The surface covered by this nanobody, on a DUF4314 domain-containing protein from Planctomycetaceae, consisted mostly of strands and neighboring loops, with hydrophobic side chains lying among charged ones. All structures and binding effects were computed rather than measured.

Target sequence: MAGKTLTKLTAGTKVRVKDGTPLPEFPDTDCGGWTGEIMEHIGKKSSPRYVLQWDDNTVAQFDEEYIAQCEEKKLFHLMACFEAEELEVAE

Starting nanobody: EVQLVESGGGLVQAGGSLGLSCSASGLTFSNYDMGWYRQAPGKQREFVARISPDGNTNYADTVKGRFTISRDNAKNTVYLQMNSLKPEDTAVYYCSSILGNYPMYWGQGTLVTVSS

Modelled complex:
Amino acid sequence: MAGKTLTKLTAGTKVRVKDGTPLPEFPDTDCGGWTGEIMEHIGKKSSPRYVLQWDDNTVAQFDEEYIAQCEEKKLFHLMACFEAEELEVAE
Amino acid sequence: EVQLVESGGGLVQAGGSLGLSCSASGLTFSNYDMGWYRQAPGKQREFVARISPDGNTNYADTVKGRFTISRDNAKNTVYLQMNSLKPEDTAVYYCSSILGNYPMYWGQGTLVTVSS
């Protein structure tokens, strides 16, 4: 029953996506273990969502097909949005 | 098809002001969190401002007190009023939108150049 009173993640906090989390916009892609940095929080304090920028290690895994699919969908491949309960602090 | 189109960019002297706008289509605008990011040459895209459907705002510390985000849901438009501009505000400014976690849409950007 995690997440009833979630710790707010501040901008600049390094995070990792929890195992078994589908990548938003790409439901067949499990992005568990992907790492990045919090850019902003969105929504109410009781149900916060976070925009992340993926770090260089994560971006290095992206191939041309994934980047092209992001462009087709009007997405920026270096960022994604997650709920607080899908993330954990890294390091 | 979702489209976000930024306008209002240009060349302005330090200390000046500039207003940006972003017109949205292909989405139910009143449901989306709308925002602005910017990217200077050779730097990562950084958060500037965001406004919720209910009008609640959030700003990056570097722009607080100088920039104001607002929205007009009847016109499907979000605005960024930039005052007291500095050379370090020079960047391409991107409009963004989010509903839930999916999807986070982006515009093509509008260039703002602040000369000293």

Numbering ran sequentially along each chain, not by an antibody scheme. In the starting model, binder Tyr37, Phe47 and Arg50 gathered around target Glu40, while binder Trp106 lay against target Leu75, Phe76 and Met79. The third binding loop, CDR3, spanned target residues including Glu25, Arg49 and Cys81. Each round began from the parent sequence, the best design up to that point.

## Round 1: positions 33, 100 and 105

Judged against the parent sequence, the variant combining aspartate 33 to phenylalanine, glycine 100 to arginine and tyrosine 105 to phenylalanine had a far looser predicted hold. It could not be placed reliably on the target. Binder Asp33 had formed a salt bridge with target Arg49, and Gly100 a backbone hydrogen bond. Removing an acid and adding a positive charge there may have caused repulsion.

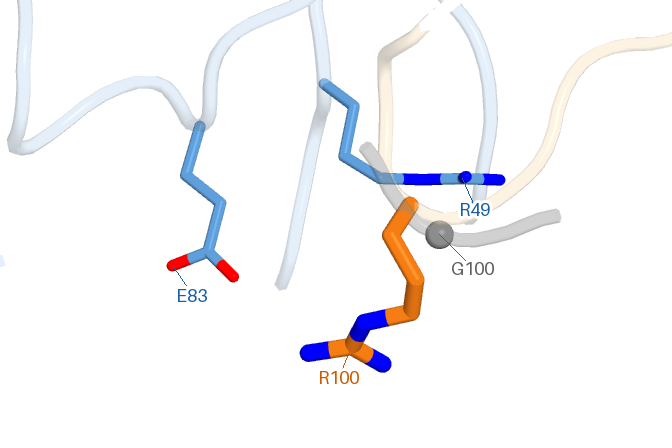
Glycine 100 to arginine, overlaid on the parent pose near target Arg49 and Glu83, with the old residue gray, the new orange and the target's blue. Each close-up shows one of several predicted models, with close polar atoms joined by dashes; the text goes by what most predictions agree on, which may be fewer bonds.

## Round 2: position 50

Taken on its own, arginine 50 to isoleucine appeared to disfavor binding in the model. This CDR2 position still touched target Ile42 but lost its packing and salt bridge with target Glu40, suggesting that the charge pairing mattered.

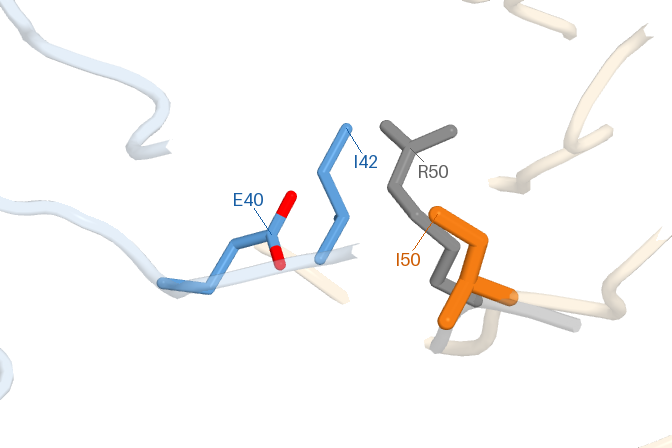
Arginine 50 to isoleucine, beside target Glu40 and Ile42.

## Round 3: positions 100, 102 and 104

When introduced together, glycine 100 to serine, tyrosine 102 to methionine and methionine 104 to serine greatly impaired predicted binding. No dependable complex emerged. Binder Tyr102 had rested on target Pro24, and Met104 on target Val51, so lost hydrophobic packing was one possible cause.

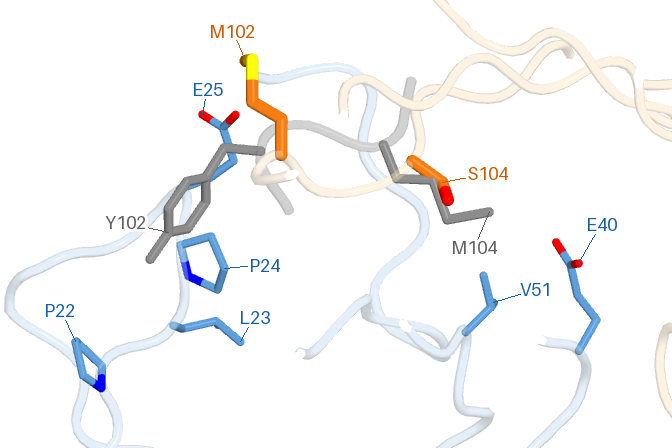
Tyrosine 102 to methionine and methionine 104 to serine, with target Pro24, Glu25 and Val51.

## Round 4: positions 100, 101 and 104

The modelled hold became far looser with glycine 100 to leucine, asparagine 101 to tryptophan and methionine 104 to histidine. Binder Asn101 had lain against target Phe82 and Glu83 and hydrogen-bonded to Glu86. The added bulk may have crowded the loop, but the variant's position was too uncertain to tell.

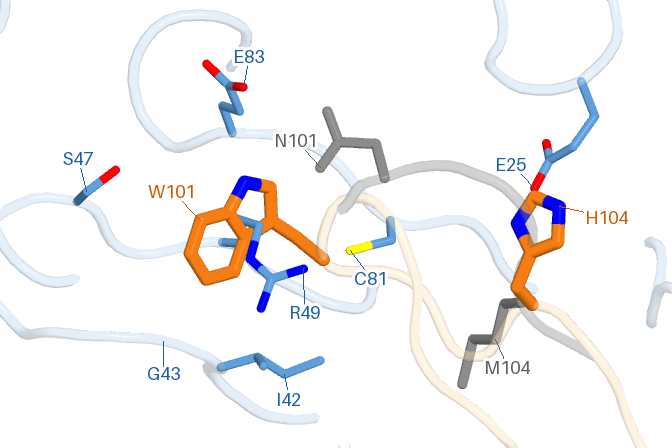
Asparagine 101 to tryptophan and methionine 104 to histidine, overlaid on the parent pose near target Glu25, Arg49 and Glu83.

## Round 5: positions 98, 101 and 105

Taken together, isoleucine 98 to leucine, asparagine 101 to isoleucine and tyrosine 105 to histidine appeared to strongly disfavor predicted binding. The new contacts were unresolved. The set reshaped a side chain that had covered target Ile42 and Cys81 and removed the amide near target Glu86, and either could have hurt.

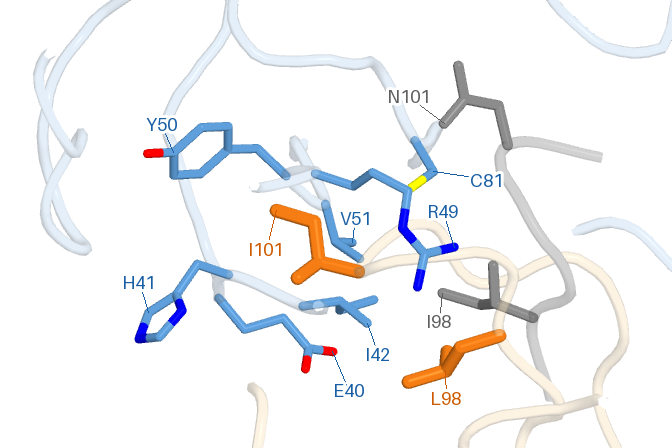
Asparagine 101 to isoleucine and isoleucine 98 to leucine, overlaid on the parent pose near target Ile42, Arg49 and Cys81.

## Round 6: position 101

When introduced alone, asparagine 101 to arginine severely impaired computed binding. The nanobody no longer settled convincingly on the target. Although target Glu83 and Glu86 offered negative charges, arginine may have been too long for the site or been repelled by target Arg49.

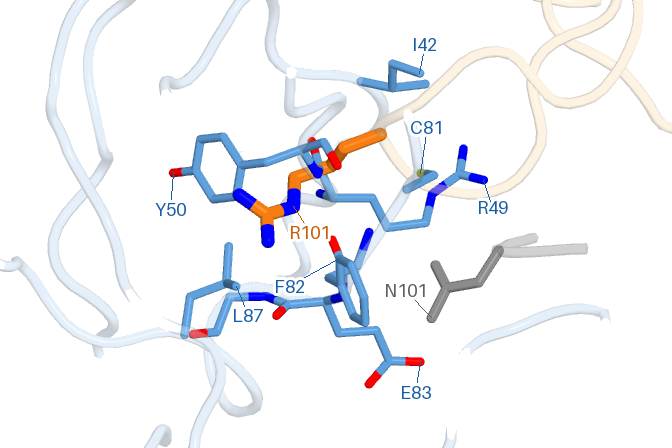
Asparagine 101 to arginine, overlaid on the parent pose near target Arg49, Phe82 and Glu83.

## Round 7: positions 100, 101 and 103

Against the parent sequence, glycine 100 to alanine, asparagine 101 to tryptophan and proline 103 to serine gave a looser predicted hold. Binder Trp101 retained target Glu83 but not Phe82 or Glu86, and position 103 traded target Glu25 for Leu75. Target Arg49 lost both its hydrogen bond and its salt bridge to the binder, which a new hydrogen bond from binder Tyr105 to target Glu25 apparently could not offset.

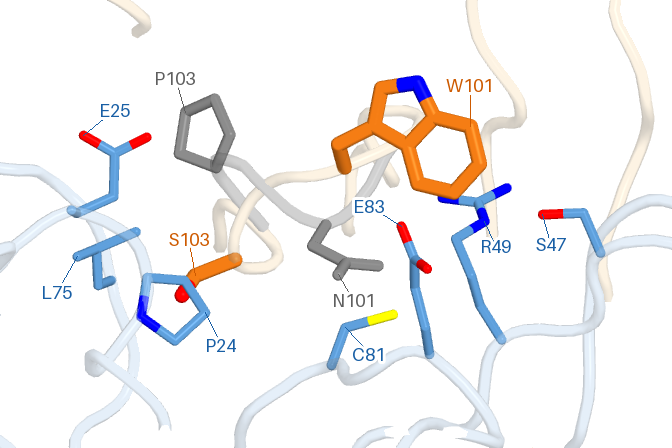
Asparagine 101 to tryptophan and proline 103 to serine, with target Glu25, Leu75 and Glu83.

## Round 8: position 103

On its own, proline 103 to threonine appeared binding-neutral in the model. Threonine added a hydrogen bond to target Glu25, and binder Met104 reached target Ala80 and Cys81. Salt bridges to target Lys74 and Arg49 disappeared, perhaps cancelling the gains. The starting design remained the parent sequence.

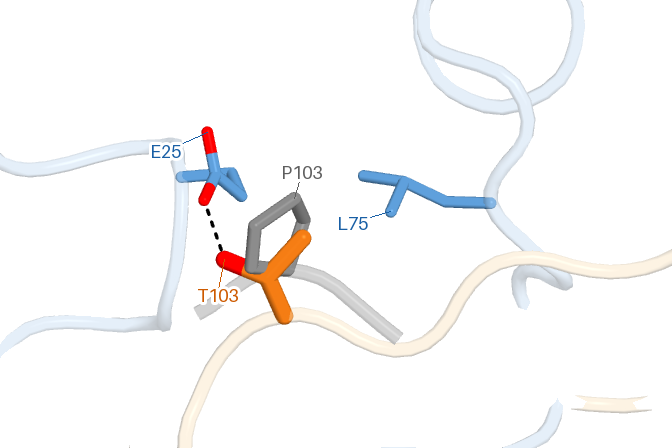
Proline 103 to threonine, beside target Glu25 and Leu75.

## Round 9: position 100

When introduced into this binder, glycine 100 to serine greatly improved predicted binding, and it was carried forward. Glycine had bonded to target Arg49 through its backbone, and serine also hydrogen-bonded to that residue, while binder Tyr102 eased off target Pro24. Serine's hydroxyl and lower flexibility may have helped, though the contacts hardly explained so large a gain. The setback in round 3 therefore probably involved the accompanying substitutions.

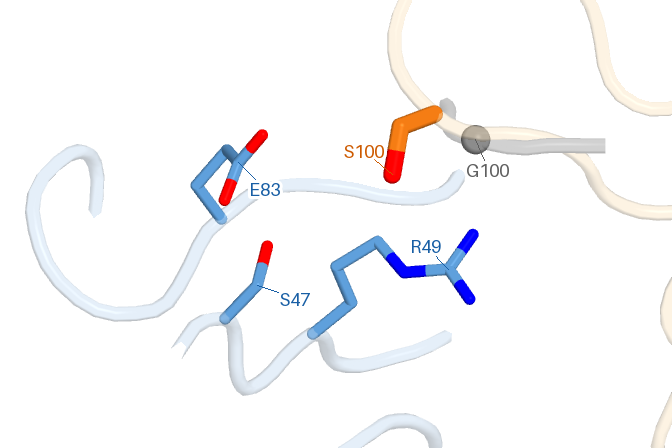
Glycine 100 to serine, with target Ser47, Arg49 and Glu83.

## Round 10: position 102

Judged against the new parent sequence, the tyrosine 102 to leucine variant had a firmer computed hold and was kept. Both side chains only grazed target Pro24. The benefit may have come from the loop resettling, since binder Pro103 gained packing against target Leu75, and Met104 against target Cys81.

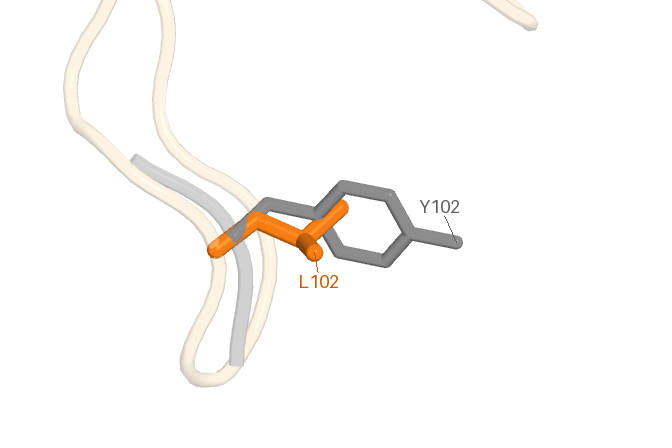
Tyrosine 102 to leucine, with no target residue close enough to draw.

## Round 11: position 104

By itself, methionine 104 to leucine appeared to strongly disfavor modelled binding. Methionine had nestled against target Val51, Ala80 and Cys81, with a backbone hydrogen bond to Glu25. Leucine lost all of these and merely brushed target Lys74 and Leu75. Both are hydrophobic, so the site seemed to need methionine's reach and unbranched shape.

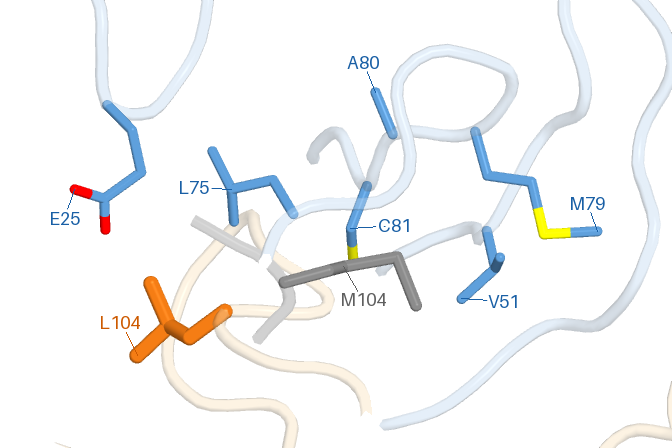
Methionine 104 to leucine, with target Glu25, Val51, Ala80 and Cys81.

## Round 12: position 99

Introducing leucine 99 to glutamine had essentially no effect on predicted binding, and it was not kept. Either side chain only skimmed target Arg49, leaving little interaction for the change in polarity to alter.

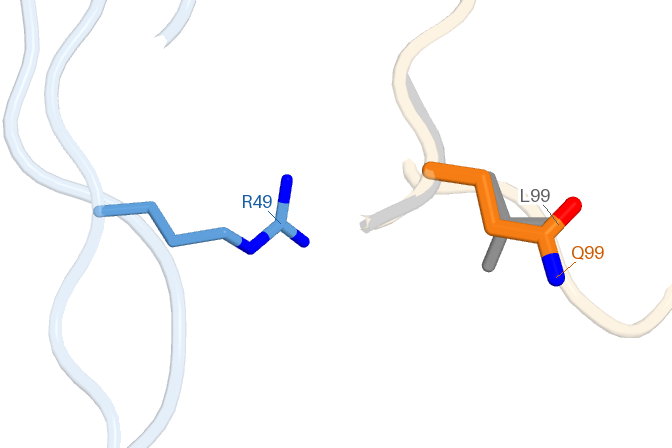
Leucine 99 to glutamine, near target Arg49.

## Round 13: positions 33, 54 and 100

The expected hold was far looser after aspartate 33 to valine, aspartate 54 to serine and serine 100 to tryptophan. No trustworthy binding arrangement was found. Binder Asp33 had rested on target Ile42, while Asp54 and Ser100 lightly touched target Lys44 and Arg49, respectively. Losing two acids near basic residues could not be separated from adding a bulky ring.

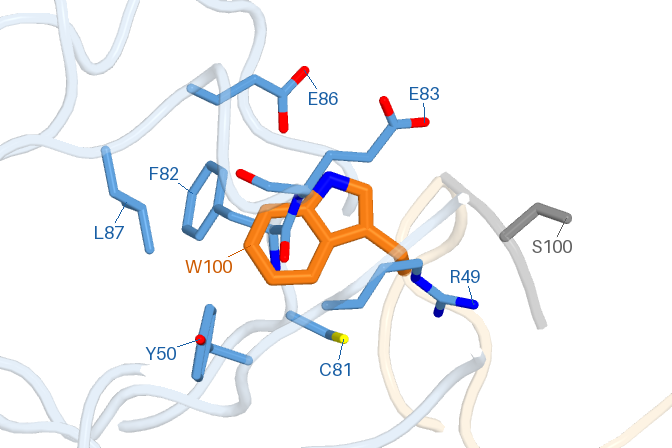
Serine 100 to tryptophan, overlaid on the parent pose near target Arg49, Phe82 and Glu83.

## Round 14: positions 98, 99 and 101

As a group, isoleucine 98 to phenylalanine, leucine 99 to methionine and asparagine 101 to glutamate appeared to heavily disfavor computed binding. The variant's placement was unreliable. Of the three parent residues, only Ile98 had made substantial contact, so a ring may have fitted poorly against target Ile42 and Cys81, although this was not tested alone.

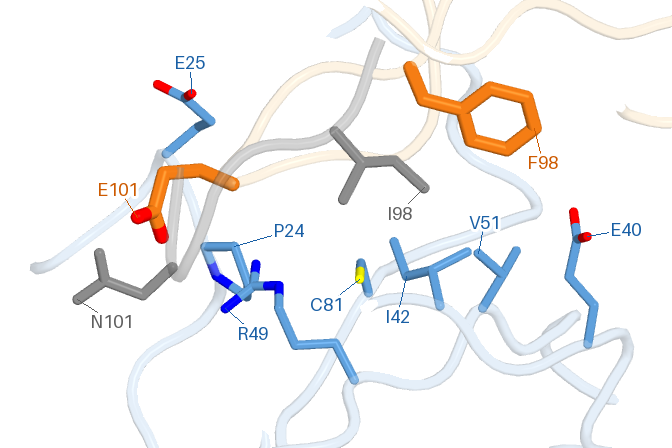
Asparagine 101 to glutamate and isoleucine 98 to phenylalanine, with target Pro24, Ile42 and Cys81.

## Round 15: positions 99, 100 and 103

When introduced together, leucine 99 to lysine, serine 100 to glutamate and proline 103 to tyrosine impaired predicted binding. Binder Glu100 bonded to target Arg49 through its backbone, without a salt bridge, and Tyr103 kept target Glu25 but not Pro24 or Leu75. Binder Leu102 gained packing, but Asp33 came off target Ile42 and Ile98 off target Cys81, possibly the costlier changes.

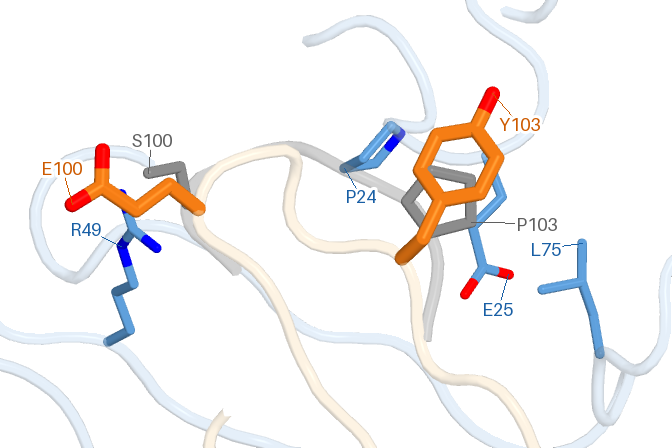
Proline 103 to tyrosine and serine 100 to glutamate, with target Pro24, Glu25, Arg49 and Leu75.

## Round 16: position 98

Judged against the parent sequence, the isoleucine 98 to valine variant's modelled hold was neither firmer nor looser. Valine, similarly branched but one carbon smaller, still covered target Ile42 and Cys81. Isoleucine was retained.

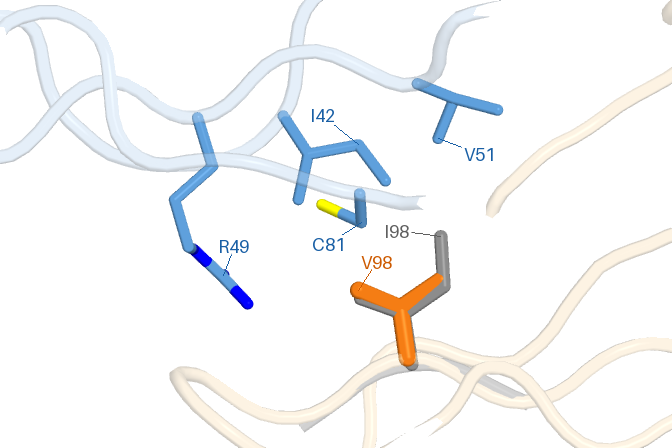
Isoleucine 98 to valine, beside target Ile42 and Cys81.

## Round 17: position 56

Taken on its own, asparagine 56 to isoleucine appeared neutral for predicted binding and was not kept. This CDR2 position made no lasting contact with the target in either form.

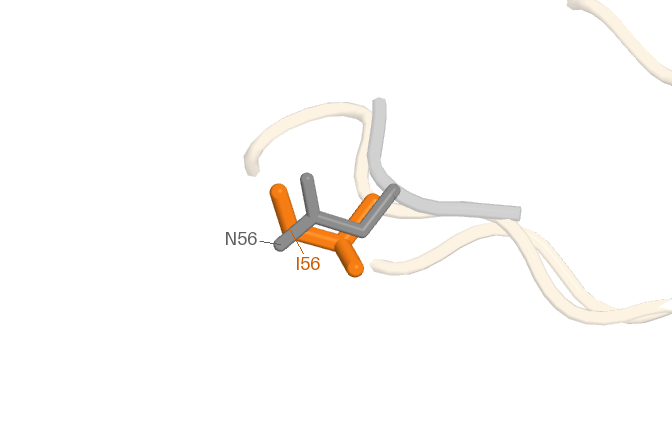
Asparagine 56 to isoleucine, with no target residue close enough to draw.

## Round 18: positions 31, 99 and 103

When introduced together, asparagine 31 to isoleucine, leucine 99 to glycine and proline 103 to isoleucine improved computed binding, and all were carried forward. Position 31 had no steady target contact, and position 99 still only grazed target Arg49. Binder Ile103 kept target Glu25 while giving up Pro24 and Leu75, and binder Leu102 now packed against target Pro24, Arg49 and Cys81. Similar Leu102 contacts had appeared in round 15, but here binder Asp33 and Ile98 kept theirs. Adding glycine and removing proline may have freed the loop to satisfy both, though no single substitution could be credited.

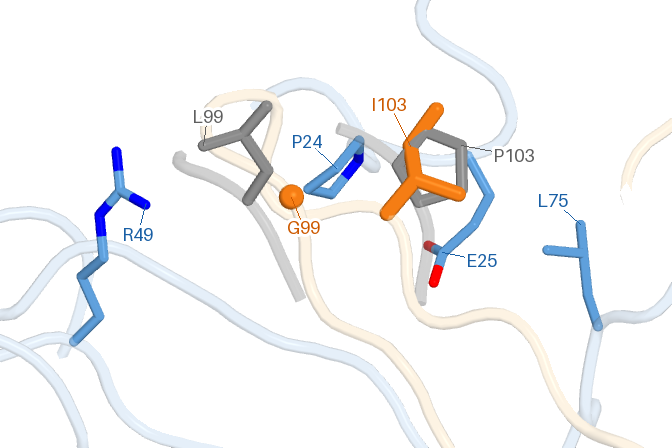
Proline 103 to isoleucine and leucine 99 to glycine, with target Pro24, Glu25, Arg49 and Leu75.

## Round 19: position 100

Against this parent sequence, serine 100 to tyrosine left the predicted hold about the same, and serine stayed. Both residues hydrogen-bonded to target Arg49 through the backbone, suggesting that this version of the loop did not require a small side chain there.

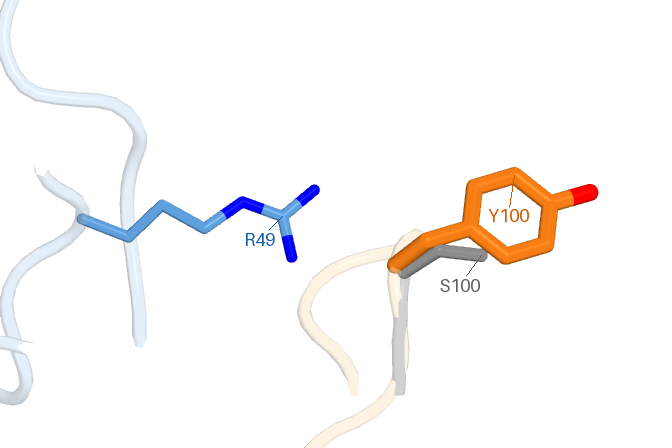
Serine 100 to tyrosine, near target Arg49.

## The resulting design

The best design came from round 18 and was predicted to bind far better than the start. It carried asparagine 31 to isoleucine, leucine 99 to glycine, glycine 100 to serine, tyrosine 102 to leucine and proline 103 to isoleucine.

Final nanobody: EVQLVESGGGLVQAGGSLGLSCSASGLTFSIYDMGWYRQAPGKQREFVARISPDGNTNYADTVKGRFTISRDNAKNTVYLQMNSLKPEDTAVYYCSSIGSNLIMYWGQGTLVTVSS

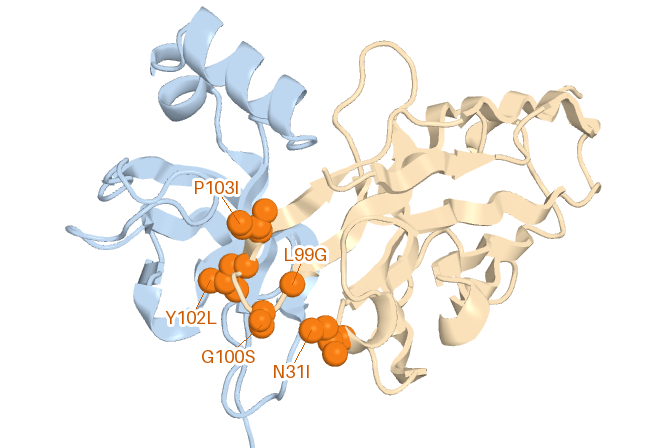
The final complex, with the target pale blue, the binder pale orange and side chains that differ from the start as orange spheres.

Several framework contacts were shared by the first and final models, although those positions were never varied. Binder Tyr37 hydrogen-bonded to target Glu40, and Gln44 to target Gln53. Binder Trp106 covered target Leu75, Phe76 and Met79 and paired its backbone with that of Lys74.

Around that base, the predictions favored a binder with arginine at 50 opposite target Glu40, isoleucine or valine at 98 against target Ile42 and Cys81, and methionine at 104 against target Val51, Ala80 and Cys81. They preferred serine to glycine at 100, beside target Arg49, and tolerated tyrosine there in the final loop. They also favored leucine at 102, which ultimately lay against target Pro24, Arg49, Cys81, Phe82 and Glu83. Binder positions 56 and 99 each accepted a change in polarity.

The predictions argued against replacing the charge at 50 with isoleucine, putting leucine at 104 or putting arginine at 101. Every combination that altered binder Asp33 or Asn101 also fared worse, although those rounds did not isolate the cause.